# Reading an antibody interface, mutation by mutation

The target is an HTH domain-containing protein: MTGTDPTTDSADGALAAATADDPATGLRAVRSLRVLADRLETLQVGRARELGWSWQDIADALGVSRQAVHQKHHRRD

The starting binder is an antibody Fv: VH: EVQLVESGGGLVKPGGSLKLSCAASGFTFSGYYMSWVRQTPEKRLEWVAMINRDGSETYYPDSVKGRFTISRDNAKNTLYLQMSSLRSEDTAMYYCARDIELGASDYWGQGTLVTVSS VL: DIQMTQSPASQSASLGESVTITCLASQTVSSYLAWYQQKPGKSPQLLIYAASTLADGVPSRFSGSGSGTKFSFKISSLQAEDFVSYYCQQVLFPPYTFGGGTKLEIK

Structure prediction before any mutation:
């Protein structure tokens, strides 16, 4: 195959870029990772709510307060 | 019944400014990342801005960075694109789009035409 | 920036045939790849996200596959309404670049 491994996770590629010696490259990757993390949080919170998780269960899993989780995500529930 | 309706397009001279608006309805606007995407006369699609849910983070390609500013007013369910230092290559149909968690834009407005010409 | 190379730029086909459109990314985008349809005079519509997941309401004759750098989009049993334009977009990292598009024309 080509020089790109199809099994490589997007997190692996982004992590490598975020640790680049060039801070412009590294900071751009940090911003991209932040977007990815936020989108995945929203996805998994949605899944957890569909499976009957309480807001407190979700907050415990994320390591934040129940109020913070509820404020951020309840509009989509 | 998700609706996105762009407005504010028009004819402007090079170096000019223009502010686009996008009225959102039928969904919880403040719960979504929003984007502006433009389509050139040659039919190429170009992503030009994205904003997070509360408007605290904005993202741009180098081609428009420093000239375009995306913003949102969640109380008015409205997305904005302030464009300045406009160039002929900014001529395009500008679409407002709603972004989903795994990336991509699942709803698009009808677009508003911006023409930059002398 | 991640460049997306979409091929072919245009394709002719007959009703009932199948076609495949390809997008190549200049670096891995994992499965963060979307496909859109655009009818003349209309805005783009999402068909596929996450490389292979059909958006709600999209007919099963549309499919997507691939991960990493090579992605395929297939339409089986072409219908009259399918002879329009198609675009891919990588949605992993900004700038979220599009492919150049494919115009599908009836023979």
């Amino acid at each position: 195959m080509t020089g790109t491994d199809p099994t490589t996770d997007s997190a692996d590629g982004a992590l490598a870029a975020a640790t680049a010696d060039d801070p412009a490259t590294g900071l751009r990757a940090v911003r991209s990772l932040r977007v990815l993390a936020d989108r995945l949080e929203t996805l998994q919170v949605g899944r957890a709510r569909e499976l009957g998780w309480s807001w407190q269960d979700i907050a415990d899993a994320l390591g934040v307060s129940r109020q913070a989780v509820h404020q951020k995500h309840h509009r989509r529930d | 019944e998700v609706q996105l309706v762009e407005s504010g397009g028009g004819l402007v001279k090079p170096g000019g400014s223009l502010k686009l608006s996008c009225a959102a309805s039928g969904f919880t606007f403040s719960g979504y990342y929003m984007s502006w995407v433009r389509q050139t006369p040659e039919k190429r699609l170009e992503w030009v801005a994205m904003i997070n849910r509360d408007g605290s983070e904005t993202y741009y390609p180098d081609s428009v960075k420093g000239r375009f500013t995306i913003s949102r007013d969640n109380a008015k369910n409205t997305l904005y694109l302030q464009m300045s230092s406009l160039r002929s290559e900014d001529t395009a149909m500008y679409y407002c789009a709603r972004d989903i968690e795994l990336g991509a834009s699942d709803y698009w407005g009808q677009g508003t035409l911006v023409t930059v010409s002398s | 920036d991640i460049q997306m190379t979409q091929s072919p730029a245009s394709q002719s086909a007959s009703l009932g045939e199948s076609v495949t459109i390809t997008c190549l990314a200049s670096q891995t985008v994992s499965s963060y790849l979307a496909w859109y349809q655009q009818k003349p005079g209309k805005s783009p519509q999402l068909l596929i996200y996450a490389a292979s997941t059909l958006a709600d309401g999209v007919p099963s004759r549309f499919s997507g596959s691939g991960s990493g750098t090579k992605f395929s989009f297939k339409i089986s049993s072409l219908q009259a309404e399918d002879f329009v334009s198609y675009y891919c977009q990588q949605v992993l990292f900004p700038p979220y670049t599009f492919g150049g598009g494919t115009k599908l024309e009836i023979k």

The site centres on a helical stretch where R31, D38 and R39 alternate with greasy V35 and L36, flanked by A14 in a loop and R75 and R76 near the C-terminus. Binder residues are marked HC (heavy chain) or LC (light chain), numbered sequentially along each chain; unmarked residues are the target's. Every structure and outcome here is a computed prediction, untested by experiment.

## HC I100R and LC Y96L

HC I100 grazes R39, and LC Y96 grazes V35 and R39. Are I to R at HC position 100 and Y to L at LC position 96 good or bad for binding?

Prediction: Bad. The candidate has no reliable pose. A new arginine might repel R39, but either mutation could be responsible.

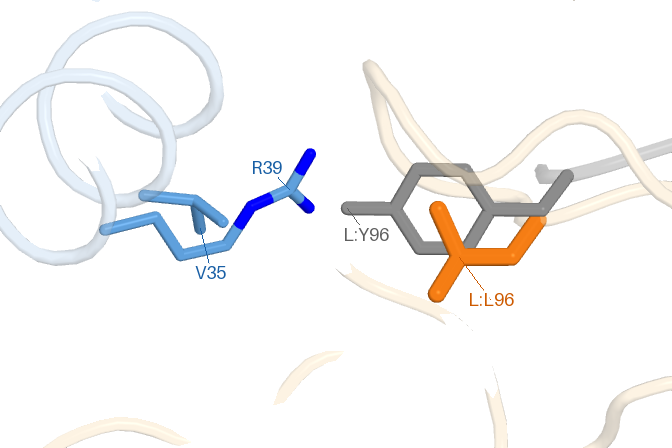
LC Y96L near V35 and R39, with the old side chain gray, the new one orange and target residues blue. The close-ups each come from a single predicted structure, whose polar contacts are dashed; the description keeps to bonds found in a majority of the models.

## HC R53G and LC Y32K

HC R53 salt-bridges D38 and hydrogen-bonds to T42, but lies near positive K72 and R76. LC Y32 rests on L36. Could R to G at HC position 53, with Y to K at LC position 32, tighten the hold?

Prediction: No, a looser hold. The pose is uncertain. Lysine may be a poor partner for greasy L36, though the pair hides each mutation's share.

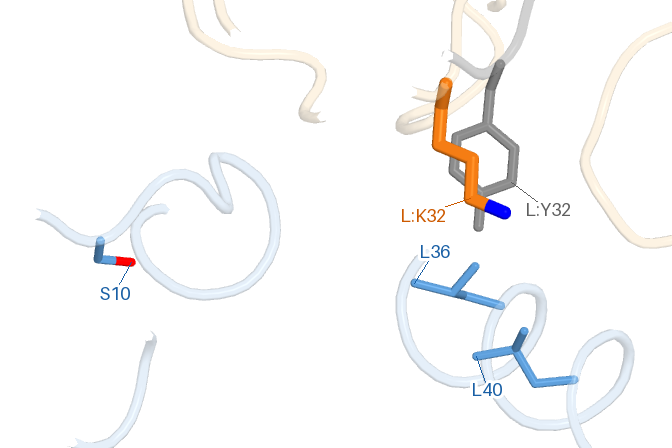
LC Y32K with S10, L36 and L40.

## HC G103L and LC Y96R

HC G103 and LC Y96 both skim R39. Would skipping G to L at HC position 103 and Y to R at LC position 96 mean missing a better binder?

Prediction: No, binding declines. No dependable pose emerges. Crowding or charge repulsion near R39 could explain the loss.

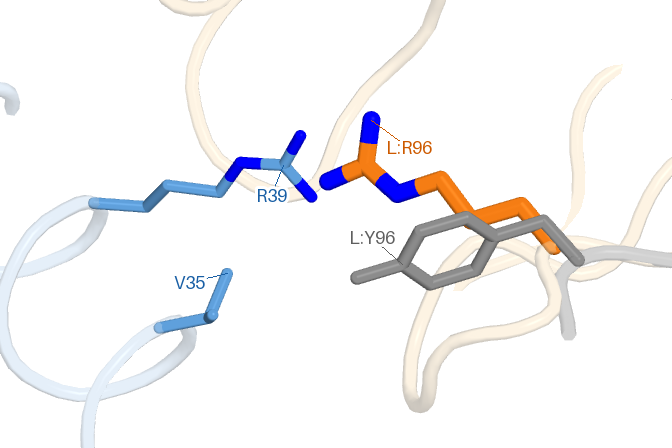
LC Y96R, laid onto the earlier design's pose, with V35 and R39.

## HC T28S and HC E101F

HC T28 contacts R75 and hydrogen-bonds to its backbone. HC E101 lies against R39 and T42 and salt-bridges R76. What should we expect from T to S at position 28 and E to F at position 101?

Prediction: Probably weaker binding. The pose is unresolved. Phenylalanine cannot form the salt bridge, making it the likelier suspect.

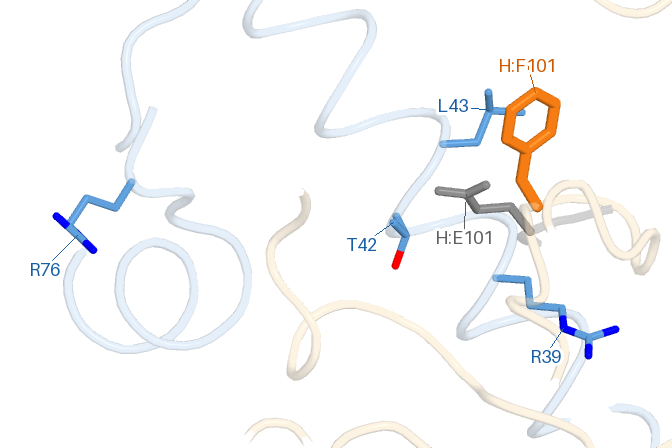
HC E101F with R39, T42, L43 and R76.

## LC T28D

LC T28, in CDR-L1, has no stable contact with the target. Where does T to D at position 28 land relative to the best design so far?

Prediction: On par. Without a trustworthy pose, we cannot assign the aspartate any contacts. The starting design stays.

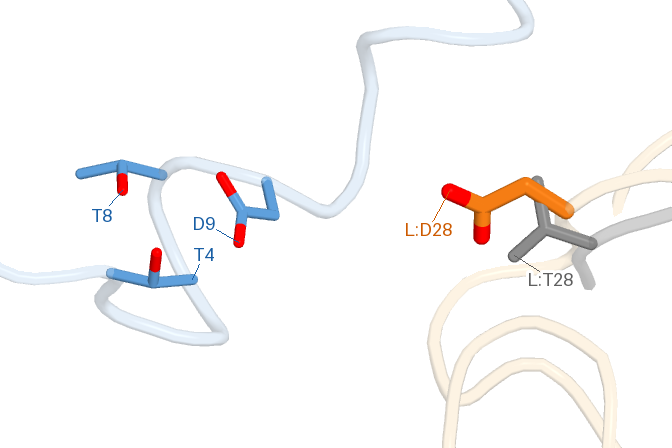
LC T28D with T4, T8 and D9.

## LC T28D and LC P94L

LC T28 has no steady partner, and LC P94 only brushes S32. Is T to D at position 28, together with P to L at position 94, expected to enhance or reduce affinity?

Prediction: Expected to enhance it greatly. Both mutations carry forward. LC L94 nestles against R31 and S32, and its backbone hydrogen-bonds to S32. LC D28 meets G13, though near negative D9. Since the aspartate alone changes little, leucine probably drives the gain, perhaps by supplying the backbone NH that proline lacks.

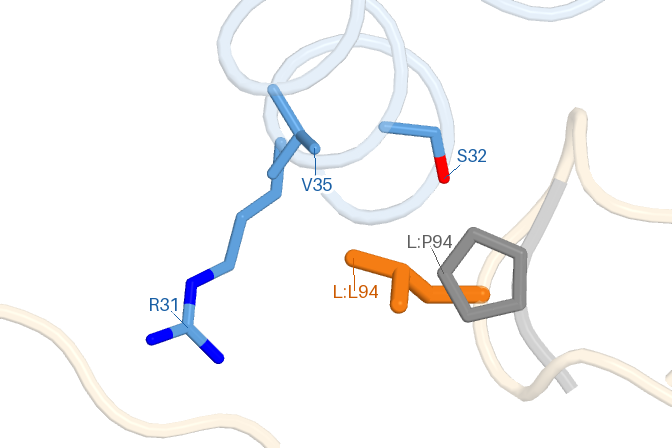
LC P94L with R31, S32 and V35.

## HC Y33D and HC L102K

HC Y33 hydrogen-bonds to D38 and lies against D38 and R39, while HC L102 contacts L43. Are Y to D at position 33 and L to K at position 102 good or bad for binding?

Prediction: Very bad. No convincing pose is found. Both mutations trade a packing side chain for a charge, and we cannot apportion the damage.

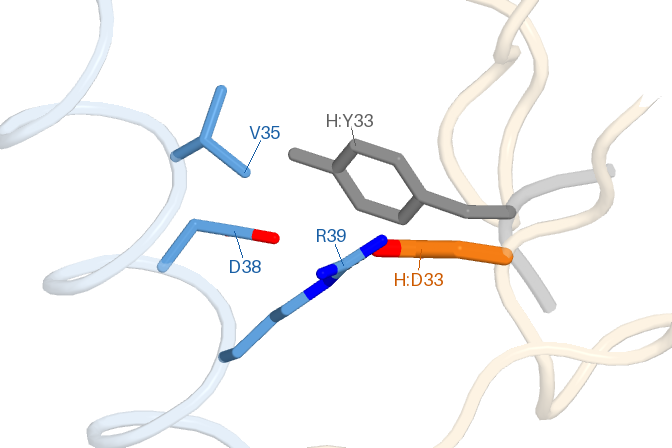
HC Y33D with V35, D38 and R39.

## LC F93P

LC F93 rests on A14 and A17. Could F to P at position 93 give a tighter hold?

Prediction: No, a looser one. Proline loses both alanines and merely grazes S32, suggesting that this spot needs a longer hydrophobic side chain.

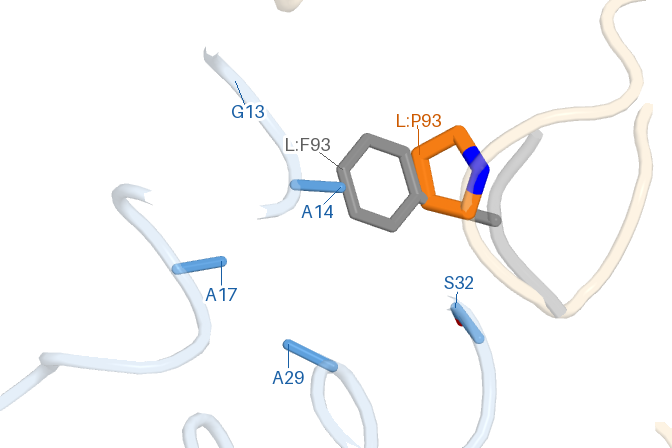
LC F93P with G13, A14, A17, A29 and S32.

## HC S30K and HC L102F

HC S30 skims R75, and HC L102 leans on L43. If we drop S to K at position 30 and L to F at position 102, do we miss a better binder?

Prediction: No, binding declines. HC K30 lies against R75, HC F102 keeps the L43 contact, and LC Y96 gains a hydrogen bond to R39. These contacts don't explain the decline, though lysine beside arginine may be costly.

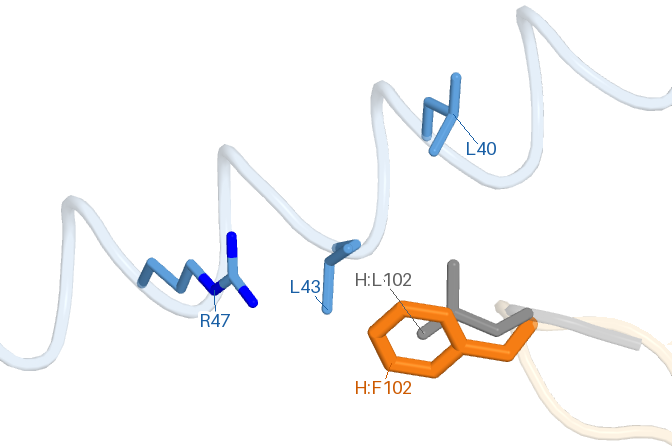
HC L102F with L40, L43 and R47.

## HC E101W

HC E101 contacts R39, T42 and L43 and salt-bridges R76. What, if anything, would E to W at position 101 do to binding?

Prediction: Probably weaken it severely. The model cannot place the binder reliably. Both aromatics tried here accompany losses, suggesting that the position needs its negative charge, lacks room for a ring, or both.

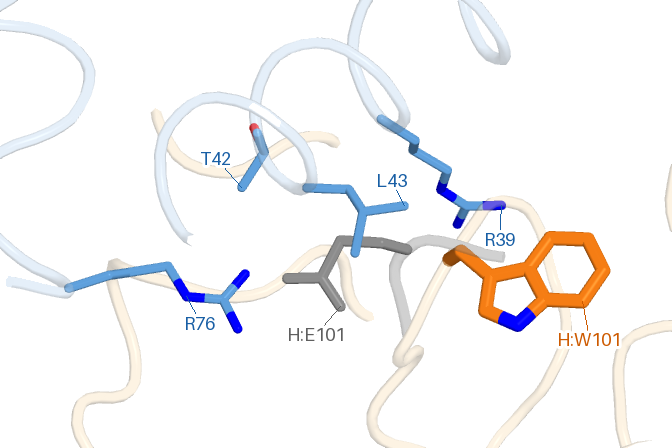
HC E101W, laid onto the earlier design's pose, with R39, T42, L43 and R76.

## LC Y96W

LC Y96 sits just within reach of V35 and R39. Where does Y to W at position 96 land against the best design so far?

Prediction: Below it. Tryptophan presses on R39, yet the closer contact brings no benefit. Every replacement tried here accompanies a loss, so tyrosine's shape or hydroxyl may suit this spot.

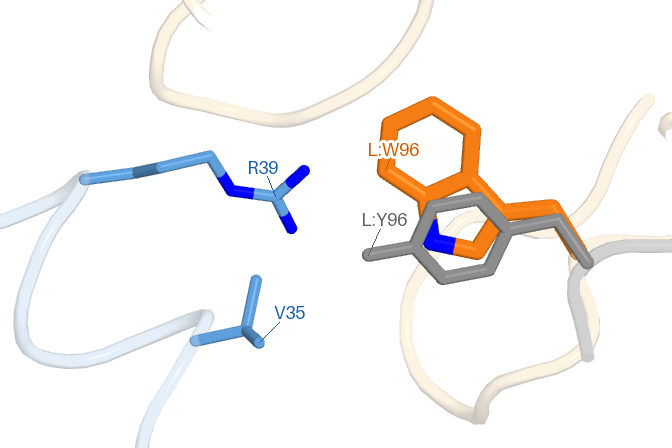
LC Y96W with V35 and R39.

## HC S30V and HC Y33E

HC S30 brushes R75; HC Y33 lies against D38 and R39, hydrogen-bonding to D38. Should S to V at position 30 and Y to E at position 33 enhance or reduce affinity?

Prediction: Expected to do neither, so neither is kept. HC V30 still only brushes R75. HC E33 salt-bridges R39 but sits near negative D38, and HC R53 loses its bridge to D38; these effects may cancel. An acid here seems tolerable, so the earlier large loss may reflect aspartate's shorter reach or the accompanying HC K102.

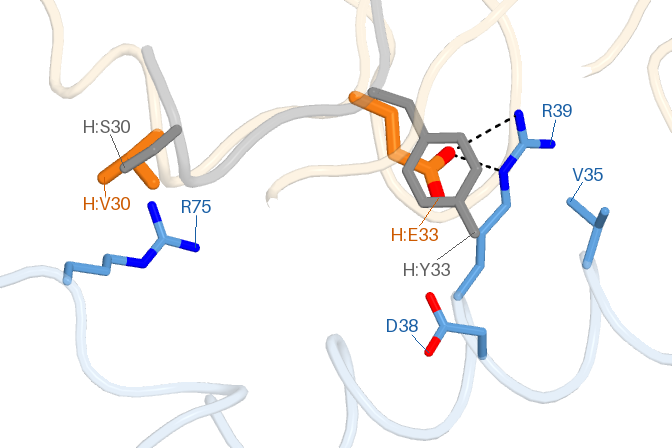
HC Y33E and HC S30V with V35, D38, R39 and R75.

## LC D28T and LC F93L

LC D28 contacts G13 near D9, and LC F93 covers A14 and A17. Are D to T at position 28 and F to L at position 93 good or bad for binding?

Prediction: Neither good nor bad, and the best design so far stands. LC T28 only skims G13, while LC L93 reaches A14 and A29. Leucine seems an adequate hydrophobic substitute and the aspartate dispensable, unless their effects offset.

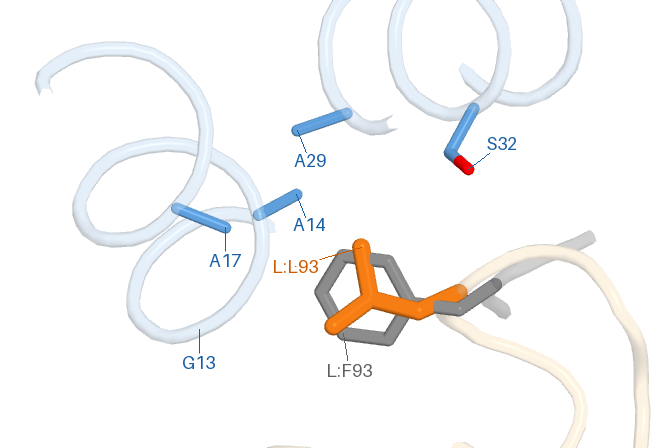
LC F93L with G13, A14, A17, A29 and S32.

## LC F93W

Again we begin with LC F93 against A14 and A17. Could F to W at position 93 tighten the hold?

Prediction: Yes, a tighter hold, and the mutation carries forward. Tryptophan spreads across A14, A29, S32 and L33, and HC Y33 regains a contact with V35. The target's small side chains probably leave room for a broad ring, which buries more surface than proline, leucine or phenylalanine.

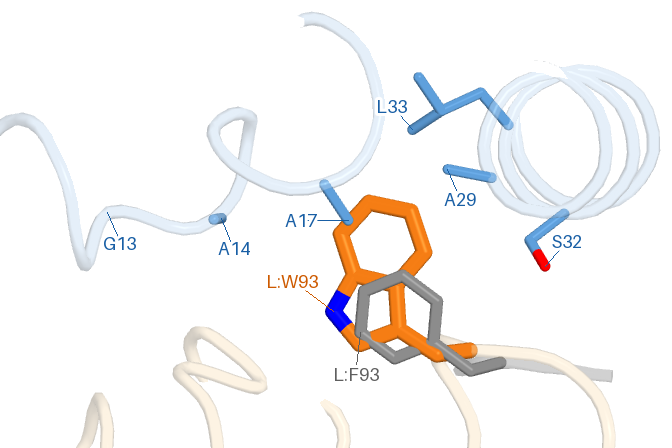
LC F93W with G13, A14, A17, A29, S32 and L33.

## HC G31S

The backbone of HC G31 hydrogen-bonds to R76. Would passing over G to S at position 31 cost us a better binder?

Prediction: No, it binds about the same. HC S31 bonds to the backbone of R75 instead, and HC T28 gains a hydrogen bond to D77, but HC Y32 loses R76. The trade looks even, and glycine stays.

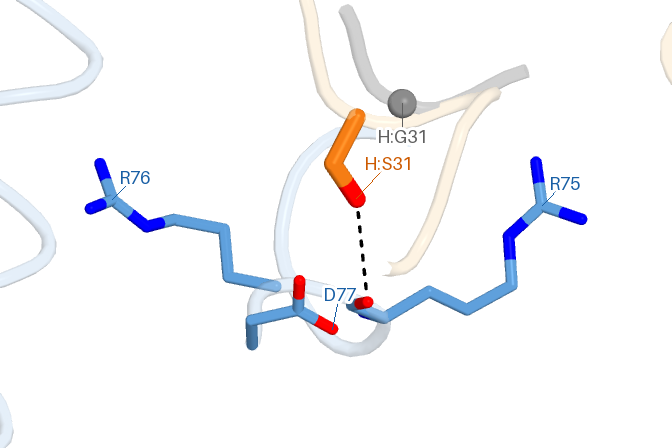
HC G31S with R75, R76 and D77.

## HC S30T and HC Y59W

HC S30 grazes R75, and HC Y59 lies across R31 and V35. What would you expect from S to T at position 30 and Y to W at position 59?

Prediction: Probably weaker binding. Both keep their partners, but HC E57 loses its salt bridge to R31, HC Y33 leaves V35, and positive HC K65 ends up near R31. The larger ring may disturb its neighbours, though it is not tested alone.

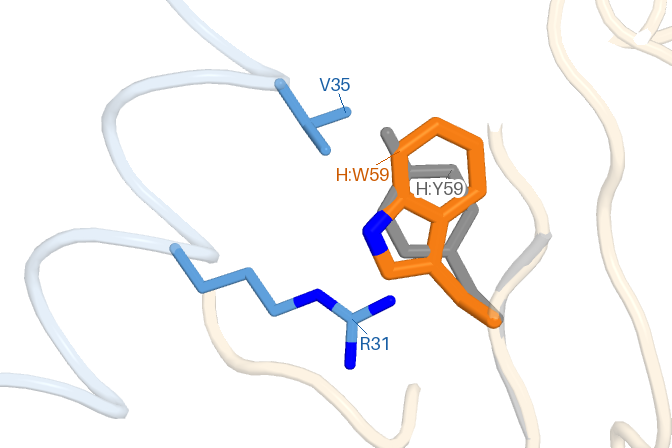
HC Y59W with R31 and V35, the old binder laid onto the new pose.

## HC T58Q

HC T58 hydrogen-bonds to R31 through its backbone. Does T to Q at position 58 land above or below the best design so far?

Prediction: On par, so threonine stays. Glutamine keeps the same bond, which presumably depends little on the side chain.

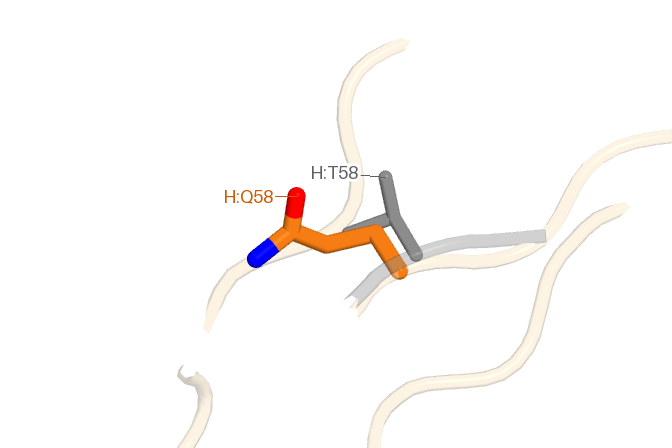
HC T58Q, with no target residue close enough to draw.

## HC R53P and HC I100N

HC R53 salt-bridges D38 and both contacts and hydrogen-bonds to T42, close to positive R76. HC I100 skims R39. Are R to P at position 53 and I to N at position 100 expected to enhance or reduce affinity?

Prediction: Expected to enhance it, and both are kept. HC P53 has no lasting contact, and HC N100 still only skims R39. LC Y96 gains a hydrogen bond to R39 and HC T28 settles on R75, while HC E101 stops packing on R39 and HC L102 leaves L43.

Relief of repulsion from R76 may help, but the glycine candidate also removes this arginine and fares worse, perhaps through its other mutation or a floppier loop. Neither mutation can claim the credit alone.

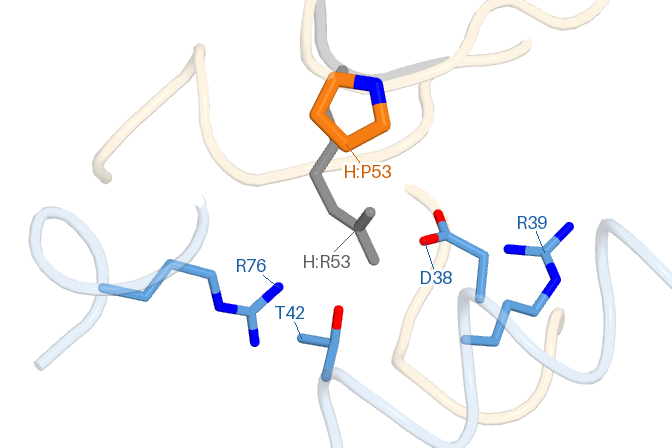
HC R53P with D38, R39, T42 and R76.

## What this target wants

The best design overall carries HC R53P and I100N with LC T28D, F93W and P94L, and is predicted to bind far better than the start: VH: EVQLVESGGGLVKPGGSLKLSCAASGFTFSGYYMSWVRQTPEKRLEWVAMINPDGSETYYPDSVKGRFTISRDNAKNTLYLQMSSLRSEDTAMYYCARDNELGASDYWGQGTLVTVSS VL: DIQMTQSPASQSASLGESVTITCLASQDVSSYLAWYQQKPGKSPQLLIYAASTLADGVPSRFSGSGSGTKFSFKISSLQAEDFVSYYCQQVLWLPYTFGGGTKLEIK

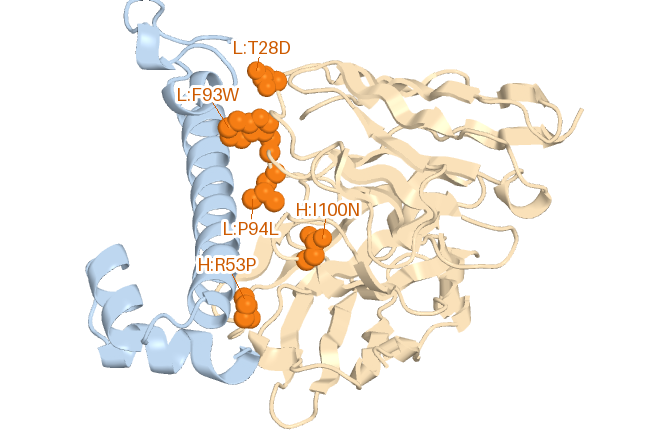
The final complex, with the target pale blue, the binder pale orange and the mutated side chains as orange spheres.

The predictions favor hydrophobic side chains in CDR-L3: a broad ring at LC 93 over the alanine-rich patch and L33, and leucine at LC 94, whose backbone bonds to S32. They favor keeping acids opposite the arginines, with HC E57 facing R31, HC D99 facing R39 and, best supported, HC E101 facing R76. Tyrosines complete the modelled interface: HC Y33 and HC Y59 around V35, LC Y32 on L36 and LC Y96 at R39.

HC 31 and HC 58 tolerate the substitutions tried, and the salt bridge from HC 53 appears expendable. The predictions disfavor aromatics at HC 101, proline at LC 93 and tryptophan at LC 96. They also caution against adding positive charge opposite this arginine-rich site, although that evidence comes only from paired mutations.